Engineer: The target is a PhoU domain-containing protein from Dictyobacter: MAGSQVAVLRQQIESICFSMNRGLSGLASGTARHTFIVHKHMELQSAQEQLAHVIGDEKSIVTMCEIYERSVVDG

The starting binder is a nanobody, numbered sequentially along its chain: EVQLVESGGGLVQAGGSLRLSCAASGRTPIPFAMGWFRQAPGKERTFVARISRLGLLIYYADSVKGRFTISRDNAKNTVYLQMNSLKPEDTAIYYCAAADFPGGRDEMDYWGQGTQVTVSS

Backbone model:
């Protein structure tokens, strides 16, 4: 049960990071970029907090950062 | 809330080296990114270097590539800037900055008070 829940949350974080990377590279500065950044930050924070309930605060933050940084490197 | 305190600035002769430190304090977690900016008298603050939380993403301004190295020690919540082959043009107030949110190199949420670096010819 917990392993499946972690896998789902990791996949959600991966999807958010992928969308963020593609969206940020396509947007100029301005209101649209700001709105996109704010919305993606809220989505990412929500998913990270859900993951934290399962694996704890520190591990969830490290996991999120790893997924994000790798998504930029691999993109 | 994150507080940033820089140290290590000073006066150095051209060709010399300095190492700046920036300690982050306040509530955990450690910021997504930390970096350095600088501002010479009468000029705009400009980007110097940025490092991501895990260190997989490192960026430098073209003017400092090969001379400056950014690093971080997450156990100490500290970022460093090793400055080698310093030039008079590097004279500026150096600011530490941090971001809570993934974004571009210039998108920072917290700023330190700055530390003066003066490079004499």
């Amino acid at each position: 049960m917990a392993g499946s829940q972690v896998a789902v949350l990791r996949q959600q974080i991966e999807s958010i990071c992928f969308s963020m990377n593609r969206g940020l590279s396509g947007l100029a500065s301005g209101t649209a970029r700001h709105t996109f950044i704010v919305h993606k930050h809220m989505e990412l924070q929500s998913a990270q907090e859900q993951l934290a309930h399962v694996i704890g605060d520190e591990k969830s933050i490290v996991t999120m950062c790893e997924i994000y940084e790798r998504s930029v490197v691999d993109g | 809330e994150v507080q940033l305190v820089e140290s290590g600035g000073g006066l150095v002769q051209a060709g010399g080296s300095l190492r700046l430190s920036c300690a982050a304090s306040g509530r955990t977690p450690i910021p997504f990114a930390m970096g350095w900016f600088r501002q010479a008298p009468g000029k705009e603050r400009t980007f110097v270097a940025r490092i991501s939380r895990l260190g997989l993403l490192i960026y430098y301004a073209d003017s400092v590539k090969g001379r400056f190295t950014i690093s971080r020690d997450n156990a100490k919540n500290t970022v460093y800037l090793q400055m080698n082959s310093l030039k008079p043009e590097d004279t500026a107030i150096y600011y530490c900055a941090a971001a809570d949110f993934p974004g571009g190199r210039d998108e920072m949420d917290y700023w330190g008070q700055g530390t003066q670096v003066t490079v004499s010819s």

Analyst: Every structure and outcome here is predicted by computation, not measured in a laboratory.

Engineer: The first round changes the binder's leucine 54 to glutamine. How does it fare?

Analyst: It is inferior by the score, so the starting design remains the incumbent. Leu54, in the CDR2 loop, rests against the target's helical Cys65, Glu66 and Glu69, and makes a backbone hydrogen bond to Glu69. The variant has no reliable predicted pose. Glutamine's polar amide may be less suited than leucine to lying against that surface.

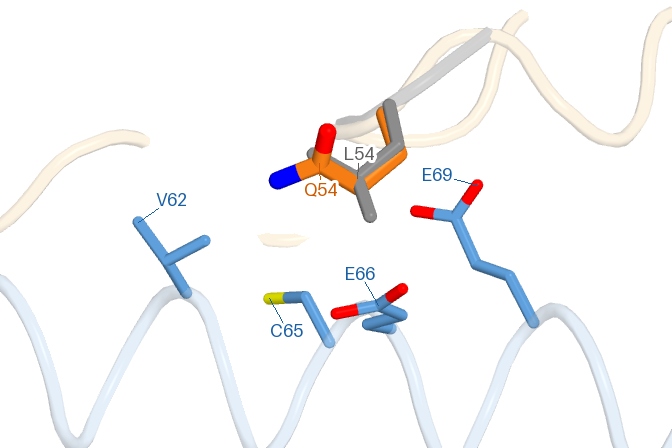
Leucine 54 to glutamine is overlaid on the earlier pose, with the old side chain gray, the new one orange, and target Val62, Cys65, Glu66 and Glu69 blue. Each close-up shows one of several predicted models, with close polar atoms joined by dashes; the text follows the consensus of the predictions, so the two can differ.

Engineer: What about phenylalanine 32 to leucine, leucine 56 to phenylalanine and phenylalanine 101 to leucine together?

Analyst: By the score, that combination is inferior. In the incumbent, Phe32 in CDR1 touches target Cys65, and Phe101 in CDR3 touches target His41. Leu56 in CDR2 lies against target Glu69 and Arg70, with a backbone hydrogen bond to Glu69. The variant cannot be placed with confidence, and no single change can be blamed.

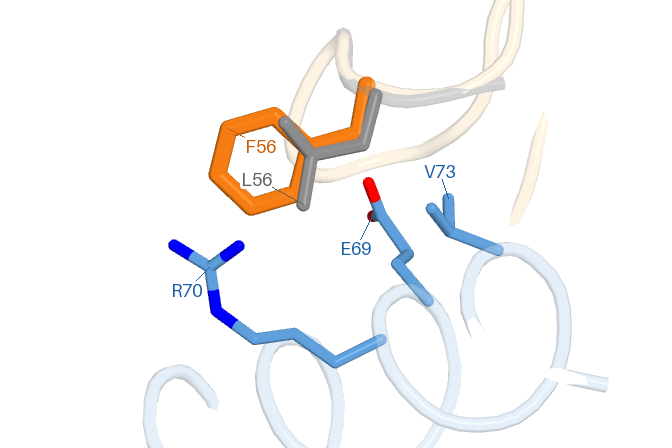
Leucine 56 to phenylalanine is overlaid on the earlier pose beside target Glu69, Arg70 and Val73.

Engineer: And isoleucine 30 to phenylalanine, in CDR1?

Analyst: This is superior by the score and becomes the incumbent. Ile30 has no consistent contact with the target, whereas Phe30 settles against target Ile61, which the binder's Pro29 stops touching. A broad aromatic ring plausibly covers that hydrophobic side chain better than proline does.

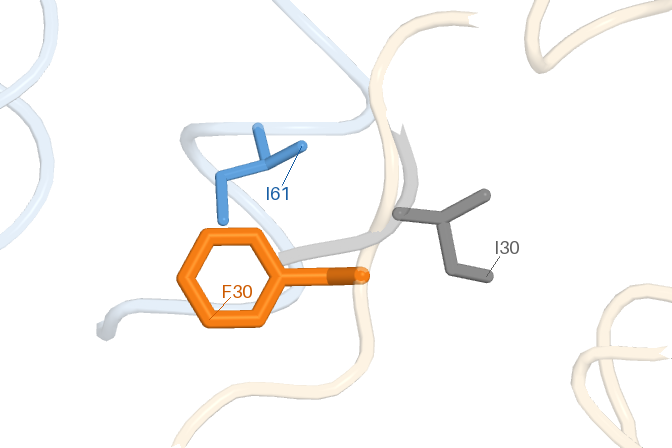
Isoleucine 30 to phenylalanine is shown with target Ile61.

Engineer: With Phe30 in place, what comes of phenylalanine 32 to alanine, glycine 55 to leucine and phenylalanine 101 to methionine?

Analyst: The result is far inferior by the score. The incumbent's Phe32 sits against target Met64, Cys65 and Tyr68. Its Gly55, in CDR2, only grazes target Glu69, and its Phe101 brushes target His41 and Gln45. Glycine allows backbone shapes that leucine disfavors, so the loop might be strained, but the variant has no dependable pose and the changes cannot be separated here.

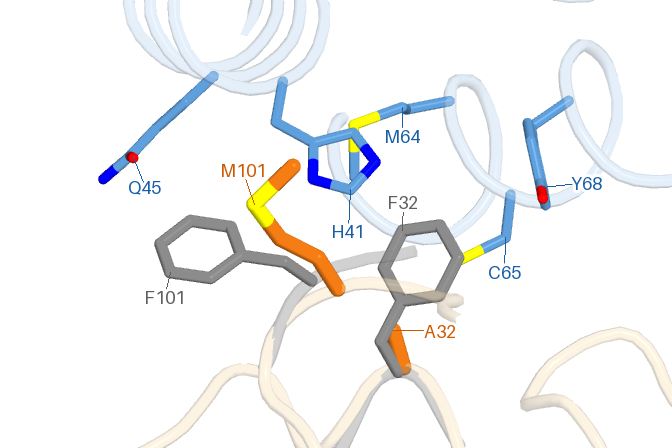
Phenylalanine 32 to alanine and phenylalanine 101 to methionine are overlaid on the earlier pose near target His41, Gln45, Met64, Cys65 and Tyr68.

Engineer: How does leucine 54 to glutamine do on this incumbent?

Analyst: This time it is far inferior by the score. Leu54 still lies against target Cys65, Glu66 and Glu69, and the glutamine variant again lacks a trustworthy placement. Losing on both backgrounds suggests a preference for leucine that does not depend on Phe30.

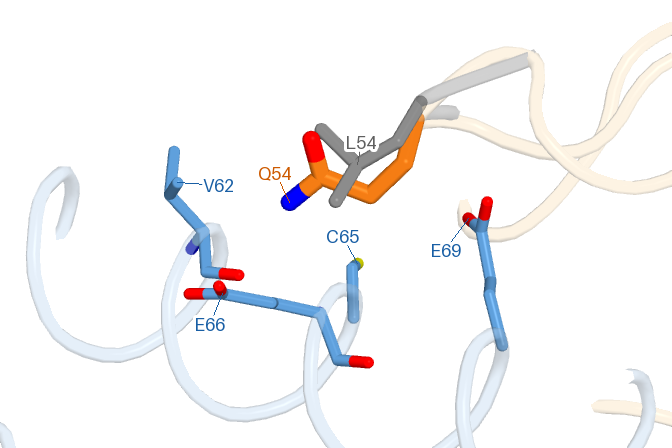
Leucine 54 to glutamine is overlaid on the earlier pose by target Val62, Cys65, Glu66 and Glu69.

Engineer: Next door in CDR2, what does arginine 53 to glutamine do?

Analyst: It leaves the design inferior by the score. Arg53 leans on target Ile61 and Cys65 and makes a backbone hydrogen bond to Glu69. The glutamine's contacts are uncertain. It is shorter and uncharged, so the loss could reflect reach, attraction to this acidic helix, or both.

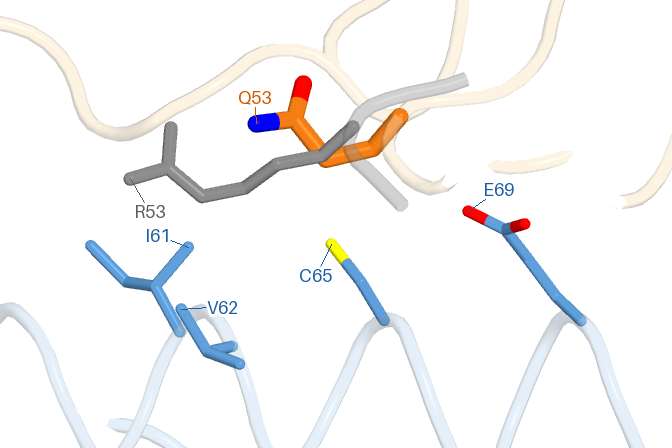
Arginine 53 to glutamine is shown with target Ile61, Val62, Cys65 and Glu69.

Engineer: What about leucine 56 to phenylalanine by itself?

Analyst: By the score it is far inferior. Leu56 both touches target Glu69 and hydrogen-bonds to it through the backbone. No clear pose emerges for the variant. Phenylalanine is hydrophobic too, so the likely problem is shape: a rigid ring may not fit while the backbone holds that bond.

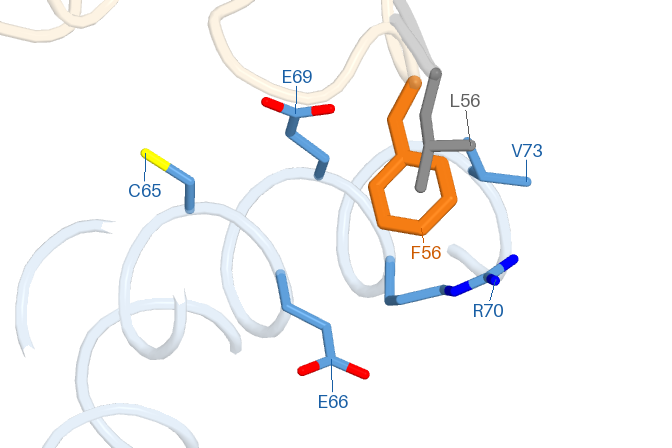
Leucine 56 to phenylalanine is overlaid on the earlier pose among target Cys65, Glu66, Glu69, Arg70 and Val73.

Engineer: The next round changes proline 102 to histidine, in CDR3.

Analyst: That variant is far inferior by the score. Pro102 nestles against target Leu44 and Tyr68, with a backbone hydrogen bond to target His41. Histidine's placement is unresolved. It is larger and more polar, and lacks proline's restraint on the backbone, so both the fit and the loop's shape may suffer.

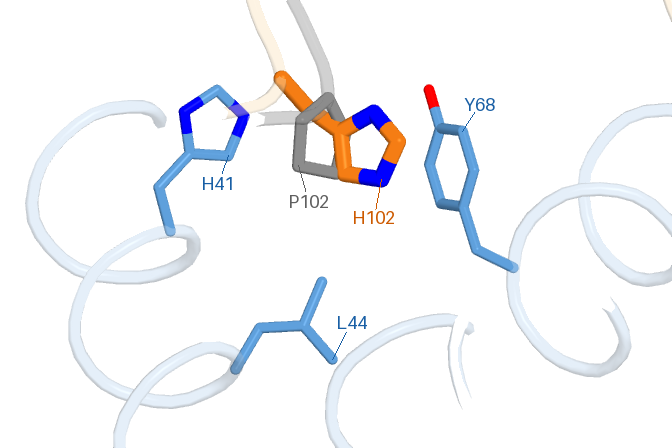
Proline 102 to histidine is overlaid on the earlier pose with target His41, Leu44 and Tyr68.

Engineer: How does leucine 54 to serine compare?

Analyst: It is far inferior to the incumbent by the score. There is no firm pose, but serine has little bulk to replace leucine's contact with target Cys65, Glu66 and Glu69. With a longer and a shorter polar residue both losing, nonpolar surface seems to matter here.

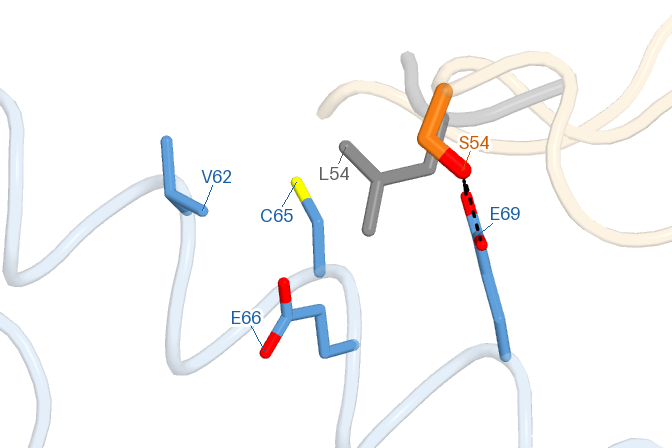
Leucine 54 to serine is shown with target Val62, Cys65, Glu66 and Glu69.

Engineer: And phenylalanine 32 to asparagine?

Analyst: Far inferior by the score. Phe32 faces the largely hydrophobic target patch of Met64, Cys65 and Tyr68. Asparagine's contacts cannot be assigned, but burying an amide there could cost its hydrogen bonds to water without supplying replacements.

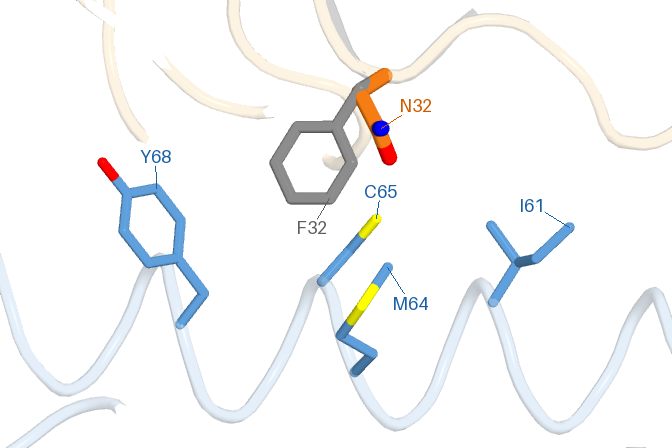
Phenylalanine 32 to asparagine is overlaid on the earlier pose near target Ile61, Met64, Cys65 and Tyr68.

Engineer: What happens with leucine 56 to tyrosine?

Analyst: The design comes out far inferior by the score. Without a reliable pose, it is unclear whether Leu56's contact and backbone bond with target Glu69 have any counterpart. Tyrosine and phenylalanine now both lose as single changes, which suggests that this position tolerates large rings poorly.

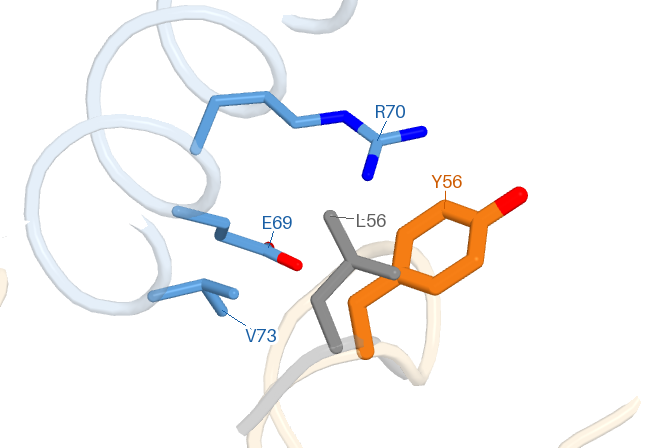
Leucine 56 to tyrosine is overlaid on the earlier pose beside target Glu69, Arg70 and Val73.

Engineer: This round combines phenylalanine 32 to methionine, leucine 57 to tyrosine and tyrosine 59 to valine.

Analyst: Together they are far inferior by the score. Besides replacing the ring that faces target Met64, Cys65 and Tyr68, they alter CDR2, where the binder's Leu57 meets target Glu69 and Val72 and its Tyr59 skims Val72. The variant's pose is uncertain, so the contacts do not reveal which change is responsible.

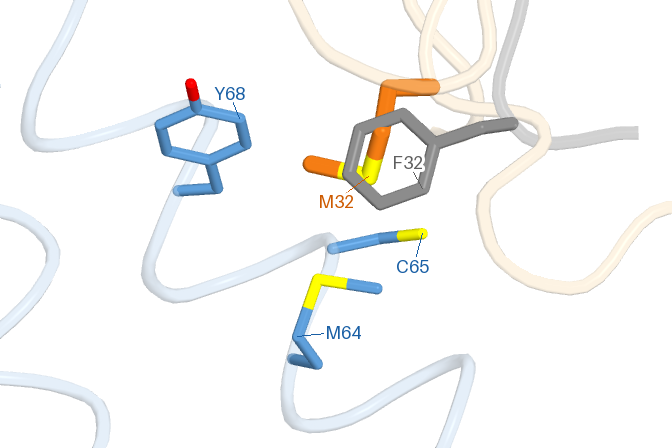
Phenylalanine 32 to methionine is shown with target Met64, Cys65 and Tyr68.

Engineer: What about phenylalanine 32 to alanine by itself?

Analyst: By the score it is far superior, and Ala32 joins Phe30 in the incumbent. Where Phe32 presses on target Met64, Cys65 and Tyr68, alanine only brushes Met64, Cys65 and Glu69. But the pose shifts: the binder's Phe30 gains contact with target Glu58, its Arg53 forms a salt bridge with that glutamate, and its Phe101 reaches target Leu44.

Removing the ring probably lets the nanobody settle into a better overall fit. Asparagine may be too large or too polar to do the same. The earlier loss involving Ala32 now points to its companions, Leu55 and Met101, or to the combination.

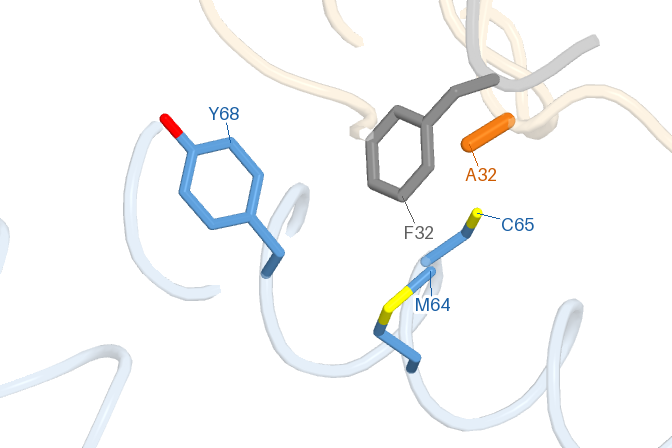
Phenylalanine 32 to alanine is shown with target Met64, Cys65 and Tyr68.

Engineer: From there, how do arginine 53 to isoleucine, leucine 56 to aspartate and proline 102 to methionine fare?

Analyst: They are far inferior by the score. Isoleucine cannot keep Arg53's salt bridge to target Glu58. Aspartate brings a negative charge to where Leu56 meets target Glu69 and Arg70, and flexible methionine replaces a proline now resting on target Cys65 and Tyr68. Any of these could hurt, and the variant has no dependable pose to distinguish them.

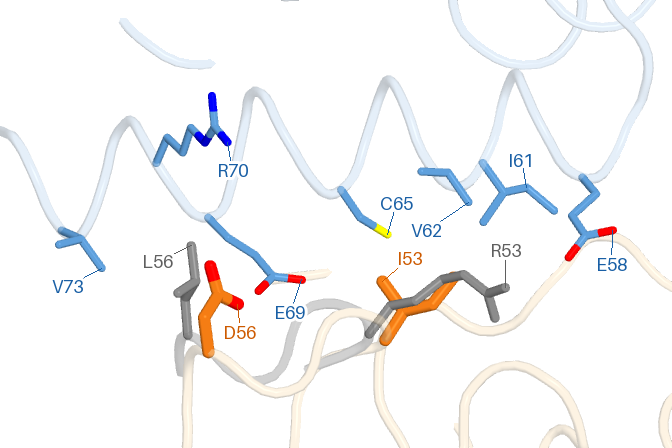
Leucine 56 to aspartate and arginine 53 to isoleucine are overlaid on the earlier pose near target Glu58, Val62, Cys65, Glu69 and Arg70.

Engineer: And serine 52 to tyrosine, arginine 53 to histidine and leucine 56 to phenylalanine?

Analyst: That set is also far inferior by the score. Each original residue hydrogen-bonds to target Glu69, with Arg53 and Leu56 using the backbone. The new contacts are unresolved. Tyrosine may crowd the place where serine fits, histidine is unlikely to preserve the salt bridge to target Glu58, and Phe56 already loses alone on an earlier incumbent. Their shares of this loss are unknown.

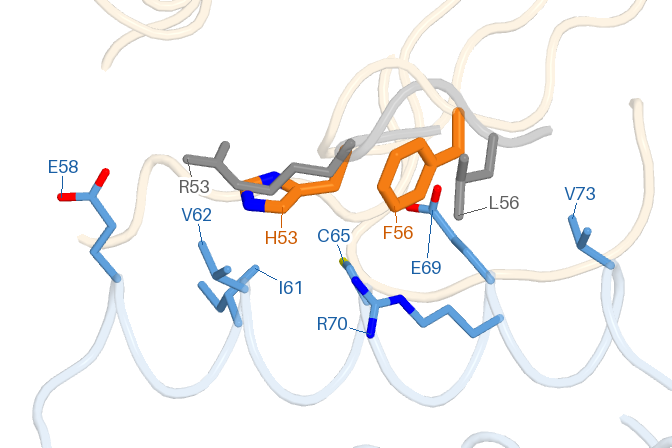
Leucine 56 to phenylalanine and arginine 53 to histidine are overlaid on the earlier pose near target Glu58, Val62, Cys65, Glu69 and Arg70.

Engineer: What comes of threonine 28 to arginine, phenylalanine 101 to tyrosine and glutamate 107 to tryptophan?

Analyst: The combination is superior by the score, and all three carry forward. In CDR1, Thr28's contact with target Asp57 gives way to a hydrogen bond from Arg28 to target Gln48. In CDR3, Tyr101 keeps phenylalanine's contacts with target His41 and Leu44, adds Gln45, Gln48 and Met64, and hydrogen-bonds to Gln48, presumably through its hydroxyl.

Glu107, also in CDR3, forms a salt bridge with target Arg33 in the starting design but has no steady partner by this round. Trp107 spreads over target His34, Ile37, Val38 and His41, a partly hydrophobic surface that should suit a broad ring. The binder's Pro102 leaves target Cys65 and regains Leu44 and its backbone bond to His41. No change is isolated, so the credit belongs to the set.

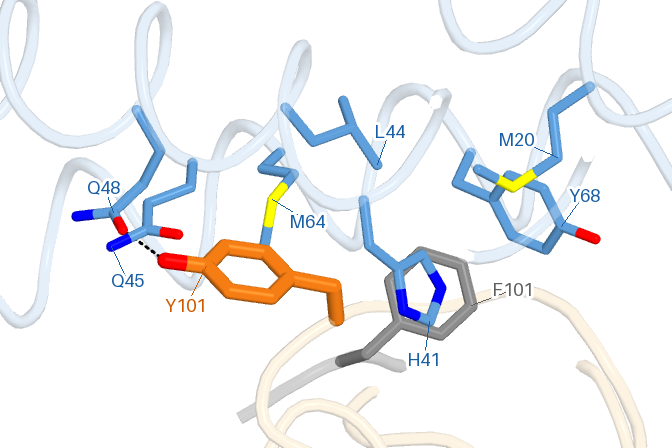
Phenylalanine 101 to tyrosine is shown with target His41, Leu44, Gln45, Gln48 and Met64.

Engineer: Which design is best overall?

Analyst: The one carrying Arg28, Phe30, Ala32, Tyr101 and Trp107. It is far superior to the start by the score, and its interface is predicted with confidence. Its sequence is: EVQLVESGGGLVQAGGSLRLSCAASGRRPFPAAMGWFRQAPGKERTFVARISRLGLLIYYADSVKGRFTISRDNAKNTVYLQMNSLKPEDTAIYYCAAADYPGGRDWMDYWGQGTQVTVSS

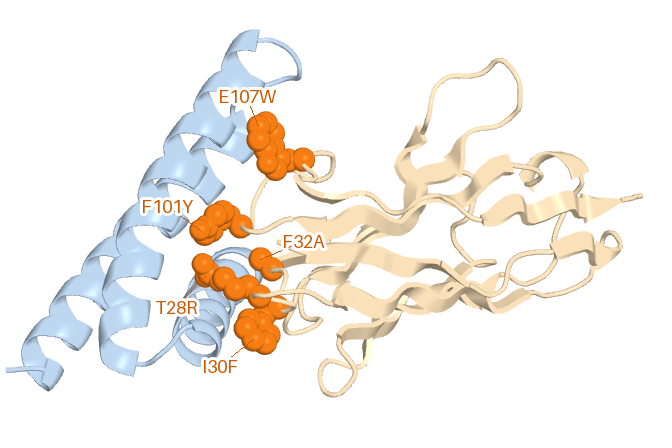
The whole final complex has the target in pale blue and the binder in pale orange, with side chains that differ from the start as orange spheres.

Engineer: So what does this target want from a binder?

Analyst: The predictions favor a CDR2 that gathers around target Glu69, with hydrogen bonds from Ser52 and the backbone of Arg53 through Leu56. They favor a long, positive side chain at binder position 53 to reach target Glu58, and leucines at 54 and 56 to lie along the helix. The binder's Leu57 extends that contact to target Tyr68 and Val72.

In CDR1, they favor an aromatic ring at 30 against target Ile61, and a small, nonpolar alanine at 32. In CDR3, they favor proline at 102 against target Leu44, Met64 and Tyr68. As a group, they also favor Arg28 and Tyr101 hydrogen-bonding to target Gln48, with Trp107 covering the target helix from His34 to His41.

On the binder, they disfavor polar replacements at 54, aromatic rings at 56, glutamine at 53, asparagine at 32 and histidine at 102. Changes at 52, 55, 57 and 59 appear only in losing combinations, so those positions' individual needs remain uncertain.